A phenylalanine in a loop of the target, a nuclear transport factor 2 family protein from Pseudomonadota, marks a site that also takes in a helix and several strands. The binder is a 123-residue nanobody. All structures and binding outcomes here are computed, and none has been measured.

Target sequence: MSEIKPGTRATQSVLDHHLNAFPQGIEELLKDYDESSALVTPDKTFKGRKEIEGFFQAFLDGADPAFWPAFRITSMSTVGEVAYLVWEAKPFVPMATDTLYVRDGKIAVQTFTAFSA

Starting binder: EVQLVESGGGLVQPGGSLRLSCAASGFDISLSHMSWVRQAPGKGLEWIGVILFFGVSLYNPSLKSLVTISRDNSKNTLYLQMNSLRAEDTATYYCARVKGKGGYGDPNALDIWGQGTTVTVSS

Computed backbone of the complex, before any changes:
């Protein structure tokens, strides 16, 4: 990286921590969220750390043993305060996207959508 | 108390369609993987499919073209749509919750079961 813009660097750092926190568990995952954070999905919006904890706890608890070995990020980009990633974990998730809006070192808004085949 | 109650079974003619419902209480289905399983008279359990808590559905390949699993999180209710029904689809249909880290297609990974609803396809 020969050039790093201030907003992009902070946003990328939060995305990197978010991705690395999954193997460390729920306590580490929640460090990137606060009471104003929202996680928007097609079926429900999870508001605040308590509801977001419920979502990620269900994710961690419900993962098939083959899920994490199959997990791959297929695209990742950061523009200003926004990070975007595309990932898969076949055959469970053929494709999913996340968008993270990062403010003050926290994920203020995240979108998550997983697609069926 | 955690409970699953299936409904919508009954007598249907060959070629017909039917939608089964599974009302959940005592837990939030939006945070659980949910499965449908059936048992034909005198046969073993046959896994139909699962809807993952984040909305992706996976199906038994042999039934994939005949069934659709969906849910309405606001009603805490799981659905099974069945089309082009045949006499061999006569069975008791169960909804079930996938326990924690259990395998999606493994009946032993299902911790809470409904009582079942019976579908009879009359020939």
């Amino acid at each position: 990286m020969s050039e790093i813009k201030p907003g992009t660097r902070a946003t990328q750092s939060v995305l990197d921590h978010h991705l690395n926190a999954f193997p460390q568990g729920i306590e580490e995952l929640l460090k990137d969220y606060d009471e104003s954070s929202a996680l928007v999905t097609p079926d429900k919006t999870f508001k605040g750390r308590k509801e977001i904890e419920g979502f990620f706890q269900a994710f961690l608890d419900g993962a098939d043993p083959a899920f994490w070995p199959a997990f791959r990020i297929t695209s990742m980009s950061t523009v200003g305060e926004v990070a975007y990633l595309v990932w898969e974990a076949k055959p469970f998730v053929p494709m999913a996207t996340d968008t993270l809006y990062v403010r003050d070192g926290k994920i203020a808004v995240q979108t998550f959508t997983a697609f069926s085949a | 108390e955690v409970q699953l109650v299936e409904s919508g079974g009954g007598l249907v003619q060959p070629g017909g369609s039917l939608r089964l419902s599974c009302a959940a209480s005592g837990f939030d289905i939006s945070l659980s993987h949910m499965s449908w399983v059936r048992q034909a008279p005198g046969k073993g359990l046959e896994w139909i499919g699962v809807i993952l808590f984040f909305g992706v559905s996976l199906y038994n390949p042999s039934l994939k073209s005949l069934v659709t699993i969906s849910r309405d999180n606001s009603k805490n209710t799981l659905y099974l749509q069945m089309n082009s029904l045949r006499a061999e689809d006569t069975a008791t249909y169960y909804c079930a919750r996938v326990k924690g880290k259990g395998g999606y297609g493994d009946p032993n990974a299902l911790d809470i079961w409904g009582q079942g609803t019976t579908v009879t396809v009359s020939s």

Numbering runs sequentially along each chain, not by an antibody scheme. That loop residue, target Phe92, meets binder Leu58 and Tyr104. Binder Leu31, Phe53, Phe54 and Val56 cover further nonpolar surface, while His33, Lys101 and Tyr104 hydrogen-bond to the target's backbone. Every substitution is in the binder, and each variant is compared with the current lead, initially the starting design.

## Variant 1

Is Lys101Leu with Tyr104Thr affinity-enhancing, affinity-reducing or neutral?

Result: Predicted to be strongly affinity-reducing. In the current lead, Lys101 shares a backbone hydrogen bond with target Asp61, while Tyr104 bonds to target Gly62 and Asp64 and rests against Phe92. The variant cannot be placed reliably, so its contacts are unknown.

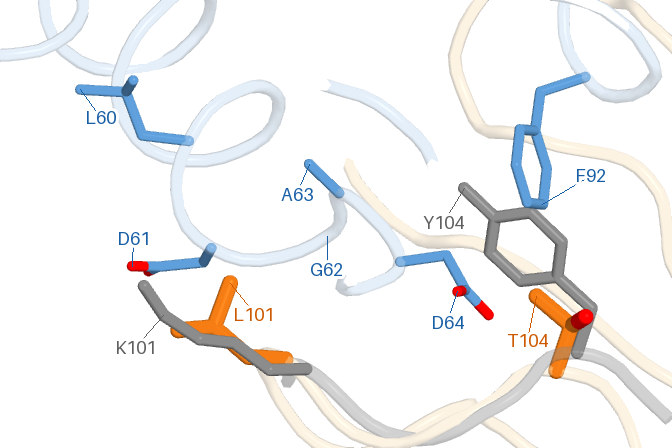
Lys101Leu and Tyr104Thr near target Asp61, Asp64 and Phe92, with old side chains gray, new ones orange and target residues blue. Each close-up shows one of several predicted models, with close polar atoms joined by dashes; the text goes by what most predictions agree on, which may be fewer bonds.

## Variant 2

Would I regret ordering Phe54Tyr with Val56Lys?

Result: Probably; predicted binding gets far worse. Phe54 sits among target Phe59, Val93, Phe112 and Ala114, and Val56 also touches Ala114. No dependable complex emerges, perhaps because a hydroxyl and a charge are costly to bury in this nonpolar patch.

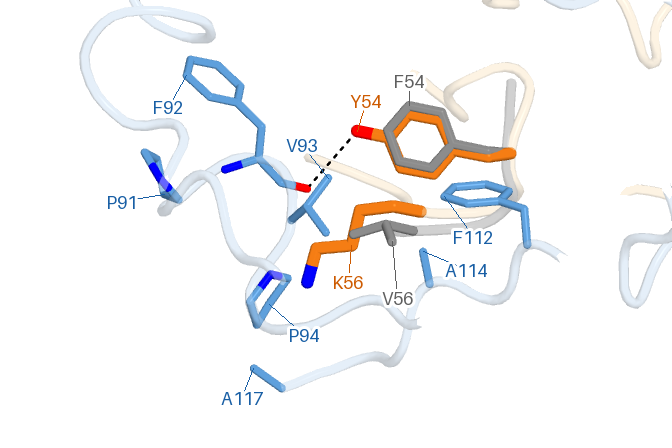
Phe54Tyr and Val56Lys near target Val93, Phe112 and Ala114.

## Variant 3

Does Val56Leu with Tyr104Arg weaken or strengthen the association?

Result: It greatly weakens the modelled association, leaving the binder's position uncertain. Leucine may crowd target Ala114, and flexible arginine may fit poorly where the tyrosine ring meets target Asp64 and Phe92.

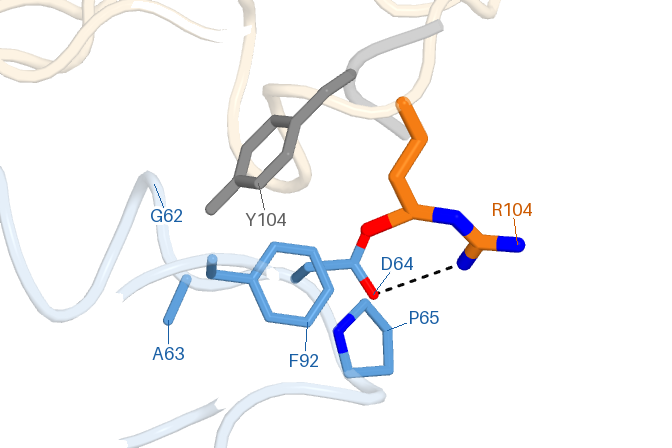
Tyr104Arg near target Gly62, Asp64 and Phe92.

## Variant 4

How does Leu31Ile with Tyr104Gly classify: enhancing, reducing or neutral?

Result: Sharply reducing for computed affinity, with no trustworthy placement. Isoleucine shifts the branch point of a side chain lying against target Phe46 and Ala58, while glycine removes the tyrosine's ring and hydroxyl. Either could contribute.

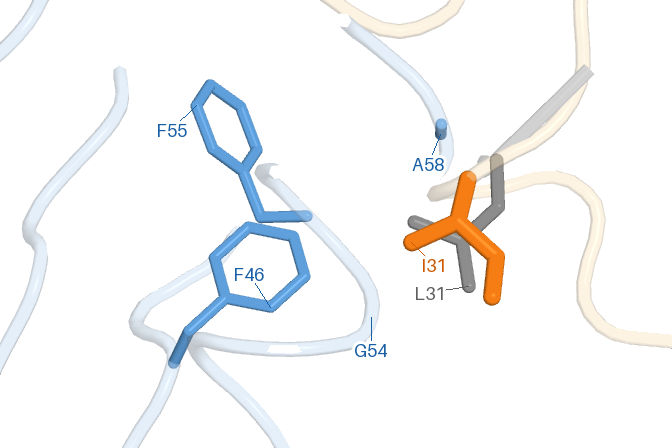
Leu31Ile near target Phe46 and Ala58.

## Variant 5

Is Ser57Ile with Gly103Ser an order I would regret?

Result: No, predicted binding improves, and this becomes the current lead. Position 57 goes from grazing target Ser116 to bonding with it through the binder's backbone. Ser103 brushes target Pro65 as well as Asp64. Both new residues restrict the backbone more, which may steady their loops.

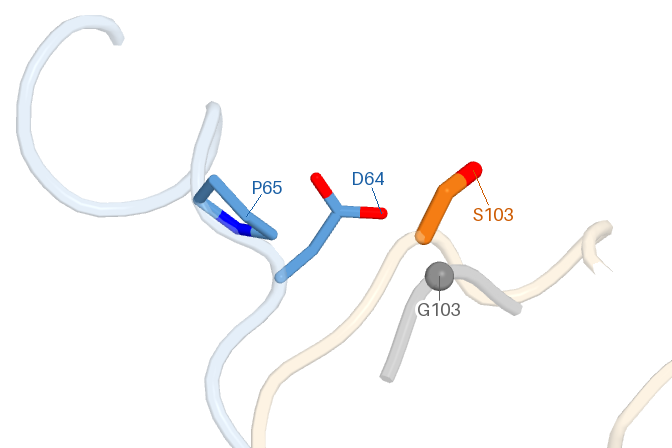
Gly103Ser near target Asp64 and Pro65.

## Variant 6

Does Gly100Pro with Tyr104Thr loosen or tighten the association?

Result: It tightens the predicted association, and both substitutions carry forward. Thr104 gives up the tyrosine's packing and its bond to target Gly62 but still hydrogen-bonds to Asp64. Binder Leu52 now meets target Phe92, and Lys101 trades packing against target Asp61 for a bond to the Leu60 backbone. Pro100 only skims target Asp61, so any benefit from it may lie in stiffening CDR3.

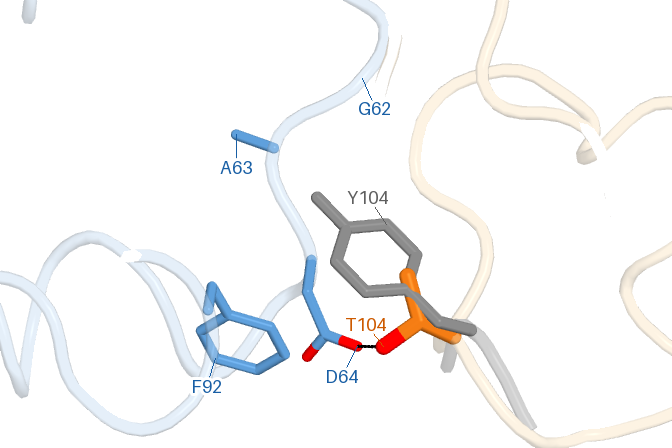
Tyr104Thr near target Gly62, Asp64 and Phe92.

## Variant 7

Is Ile57Ser with Ser103Gly affinity-enhancing, affinity-reducing or neutral?

Result: Affinity-reducing in the prediction. The backbone bond to target Ser116 survives, and only a faint contact with target Pro65 goes. The contacts explain little here, though looser loops are a possible cause.

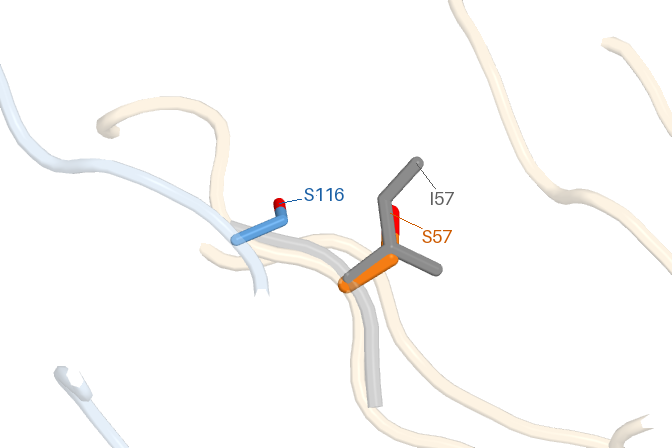
Ile57Ser beside target Ser116.

## Variant 8

Would I regret ordering His33Phe with Ser103Leu?

Result: Probably; computed binding falls steeply, and no reliable complex forms. Phenylalanine cannot reproduce the histidine's hydrogen bond to the target Gly62 backbone, and leucine may be too bulky beside target Asp64 and Pro65.

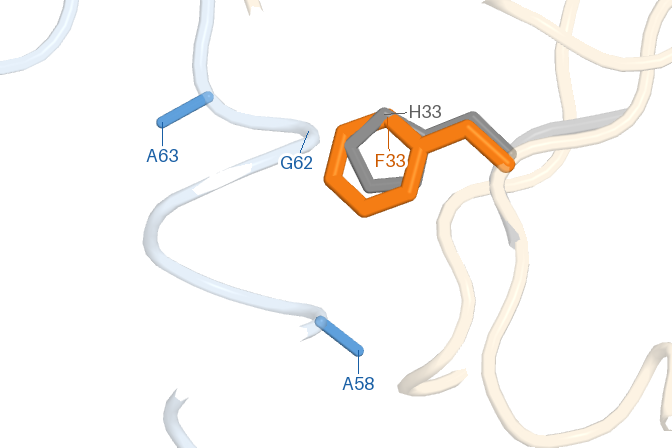
His33Phe near target Ala58, Gly62 and Ala63.

## Variant 9

Does Pro100Gly with Ser103Gly weaken or strengthen the association?

Result: It weakens the modelled association. Binder Lys101 loses its bond to target Leu60 and settles against Asp61 again, while Val56 gains contact with target Pro94. Two extra glycines plausibly make CDR3 harder to hold in shape.

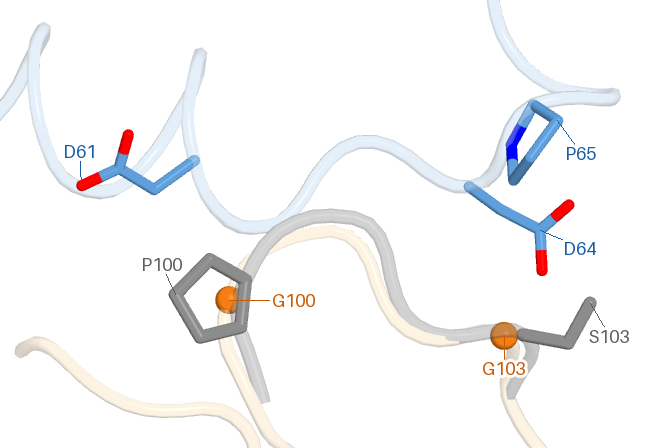
Pro100Gly and Ser103Gly near target Asp61, Asp64 and Pro65.

## Variant 10

How does Gly55Ile with Val56Thr classify: enhancing, reducing or neutral?

Result: Strongly reducing for predicted affinity. Position 56 leaves target Ala114 to touch Phe92 and bond to its backbone, Ile55 merely grazes Ala114, and binder Ile57 loses its bond to target Ser116. This suggests an unfavorable shift of CDR2, whose turn may need glycine.

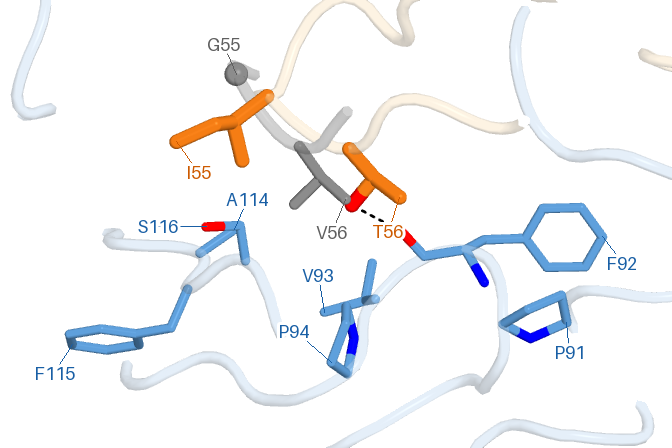
Gly55Ile and Val56Thr near target Phe92, Ala114 and Ser116.

## Variant 11

Is Leu31Ser with Ile57Arg an order I would regret?

Result: Probably; binding is expected to be far worse. Small, polar Ser31 loses target Phe46 and scarcely reaches Ala58, whereas Arg57 keeps the backbone bond to target Ser116. Lost nonpolar packing is a likely explanation, although the two substitutions are not separated.

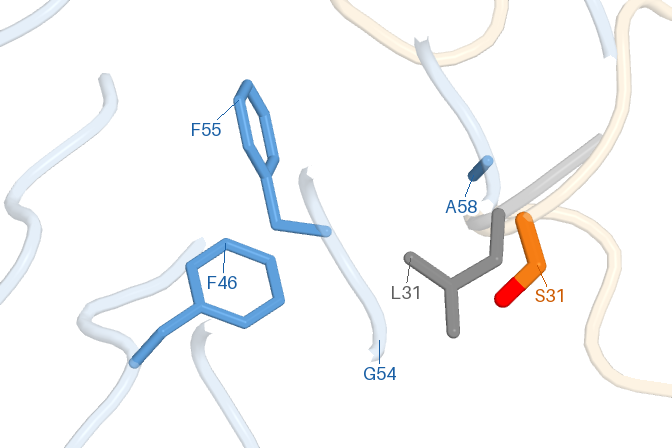
Leu31Ser near target Phe46 and Ala58.

## Variant 12

Does Ile57Ser with Leu58Tyr loosen or tighten the association?

Result: It loosens the computed association. Ser57 retains the bond to target Ser116, but Tyr58 lies against target Pro91 instead of Phe92. A new contact between binder Val56 and target Phe115 apparently does not compensate.

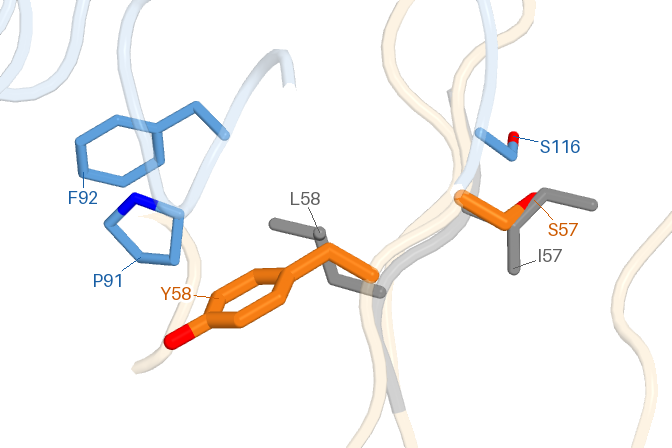
Ile57Ser and Leu58Tyr near target Pro91, Phe92 and Ser116.

## Variant 13

Is His33Leu with Ser103His affinity-enhancing, affinity-reducing or neutral?

Result: Predicted to be severely affinity-reducing. Leu33 still touches target Gly62 but has no polar group to bond to its backbone, while His103 presses against target Pro65. The lost hydrogen bond may outweigh the added packing.

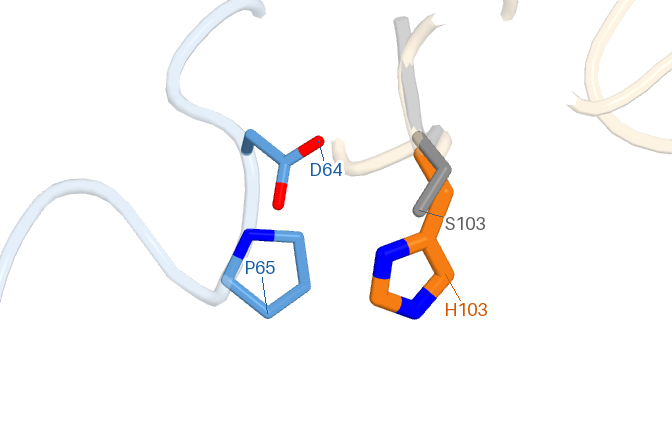
Ser103His near target Asp64 and Pro65.

## Variant 14

Would I regret ordering Leu52Gln with Leu58Tyr?

Result: Probably; modelled binding gets much worse. Polar Gln52 nearly lets go of target Phe92, while Tyr58 touches that ring and bonds to the Pro91 backbone. Binder His33 loses target Gly62, and Thr104 loses its backbone bond to target Asp64. New bonds from binder Ser30 and Asn73 to target Lys44 and Asp43, respectively, suggest that the whole binder shifts.

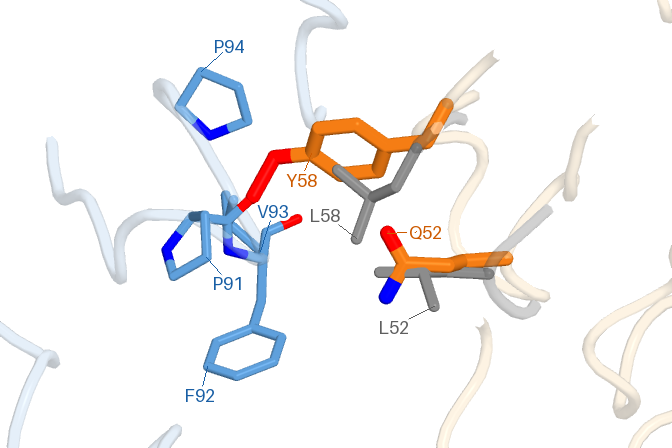
Leu52Gln and Leu58Tyr near target Pro91 and Phe92.

## Variant 15

Does Phe54Gly with Ile57Tyr weaken or strengthen the association?

Result: It greatly weakens the predicted association, and the binder finds no convincing position. Glycine removes the ring nestled among target Phe59, Val93, Phe112 and Ala114, probably leaving a gap. The larger side chain at 57 may also play a part.

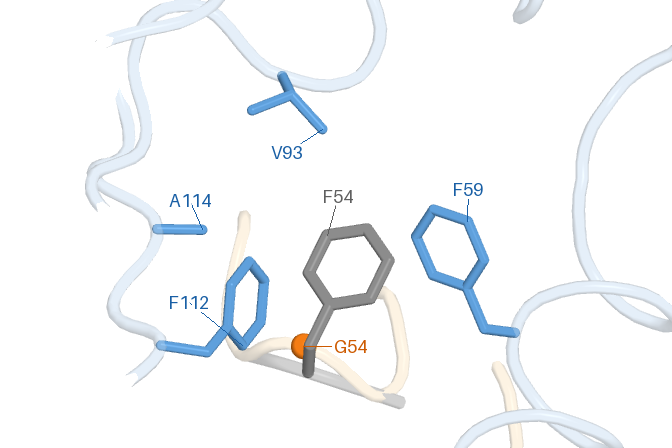
Phe54Gly near target Phe59, Val93, Phe112 and Ala114.

## Variant 16

How does His33Asn with Thr104Tyr classify: enhancing, reducing or neutral?

Result: Enhancing for computed affinity, making this the current lead. Asn33 keeps the hydrogen bond to target Gly62 with a smaller side chain. Tyr104 again bonds to the target backbone at Gly62 and Asp64 and lies against Asp64 and Phe92, although binder Leu52 loses its Phe92 contact. Tyrosine's mix of polar and aromatic chemistry seems to suit this loop, but the gain belongs to the pair.

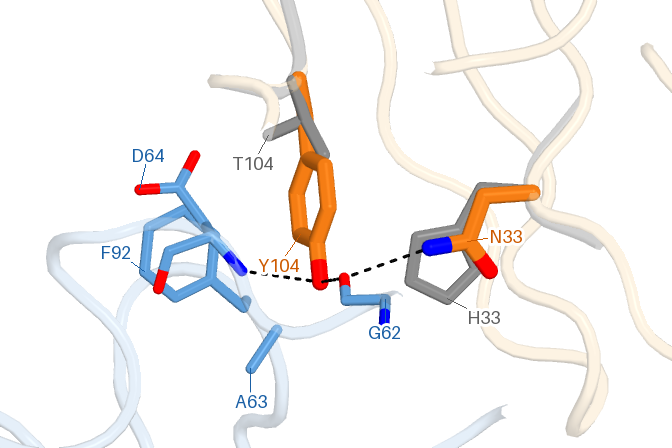
His33Asn and Thr104Tyr near target Gly62, Asp64 and Phe92.

## Variant 17

Is Phe53Val with Tyr104Lys an order I would regret?

Result: Probably; predicted binding drops sharply. Val53 keeps target Phe55 and Ala58 but falls short of Phe59. Lys104 touches target Phe92 yet makes none of the tyrosine's hydrogen bonds. Gains elsewhere, including a salt bridge from binder Asp28 to target Lys44, appear insufficient.

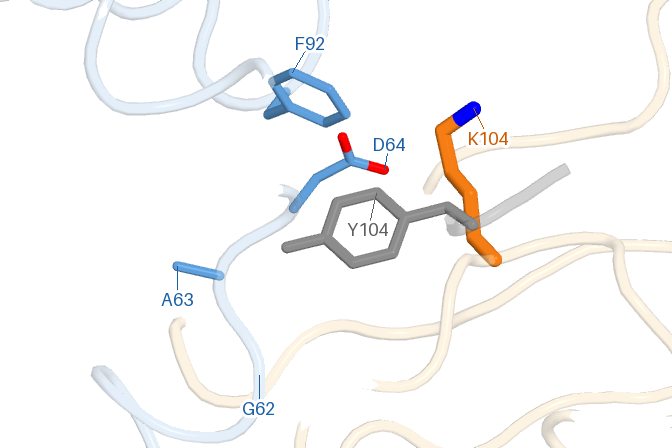
Tyr104Lys near target Gly62, Asp64 and Phe92.

## What the target wants

The best design is variant 16, predicted to bind far better than the start. It carries His33Asn, Ser57Ile, Gly100Pro and Gly103Ser, with Tyr104 restored.

Final binder: EVQLVESGGGLVQPGGSLRLSCAASGFDISLSNMSWVRQAPGKGLEWIGVILFFGVILYNPSLKSLVTISRDNSKNTLYLQMNSLRAEDTATYYCARVKPKGSYGDPNALDIWGQGTTVTVSS

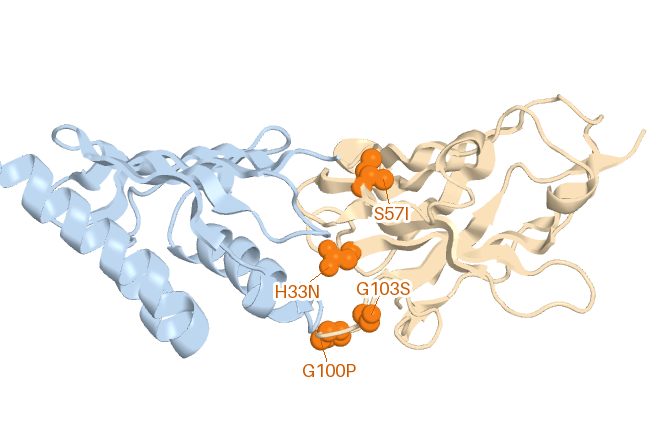
The final complex, with the target pale blue, the binder pale orange and side chains that differ from the start as orange spheres.

Because the substitutions come in pairs, preferences at single positions are inferences. The predictions favor a nonpolar center: binder Phe53 against the target helix, Phe54 between helix and strands, and aliphatic Leu31, Val56 and Leu58 on target Phe46, Ala114 and Phe92, respectively.

Along target Leu60 to Asp64, they favor hydrogen-bonding partners: binder Asn33, Lys101 and Tyr104, with threonine workable at 104 in a design carrying Pro100. Binder Arg71 adds a salt bridge to target Asp43, and the Ile57 backbone bonds to target Ser116. Ile57, Pro100 and Ser103 may help mainly by shaping their loops.

The predictions disfavor variants that shrink the central aromatics, put polar or charged groups on the nonpolar patch, or remove the hydrogen bond at binder position 33. Those with tyrosine at 58, bulk at 55 or 103, or extra glycines in CDR3 also fare worse.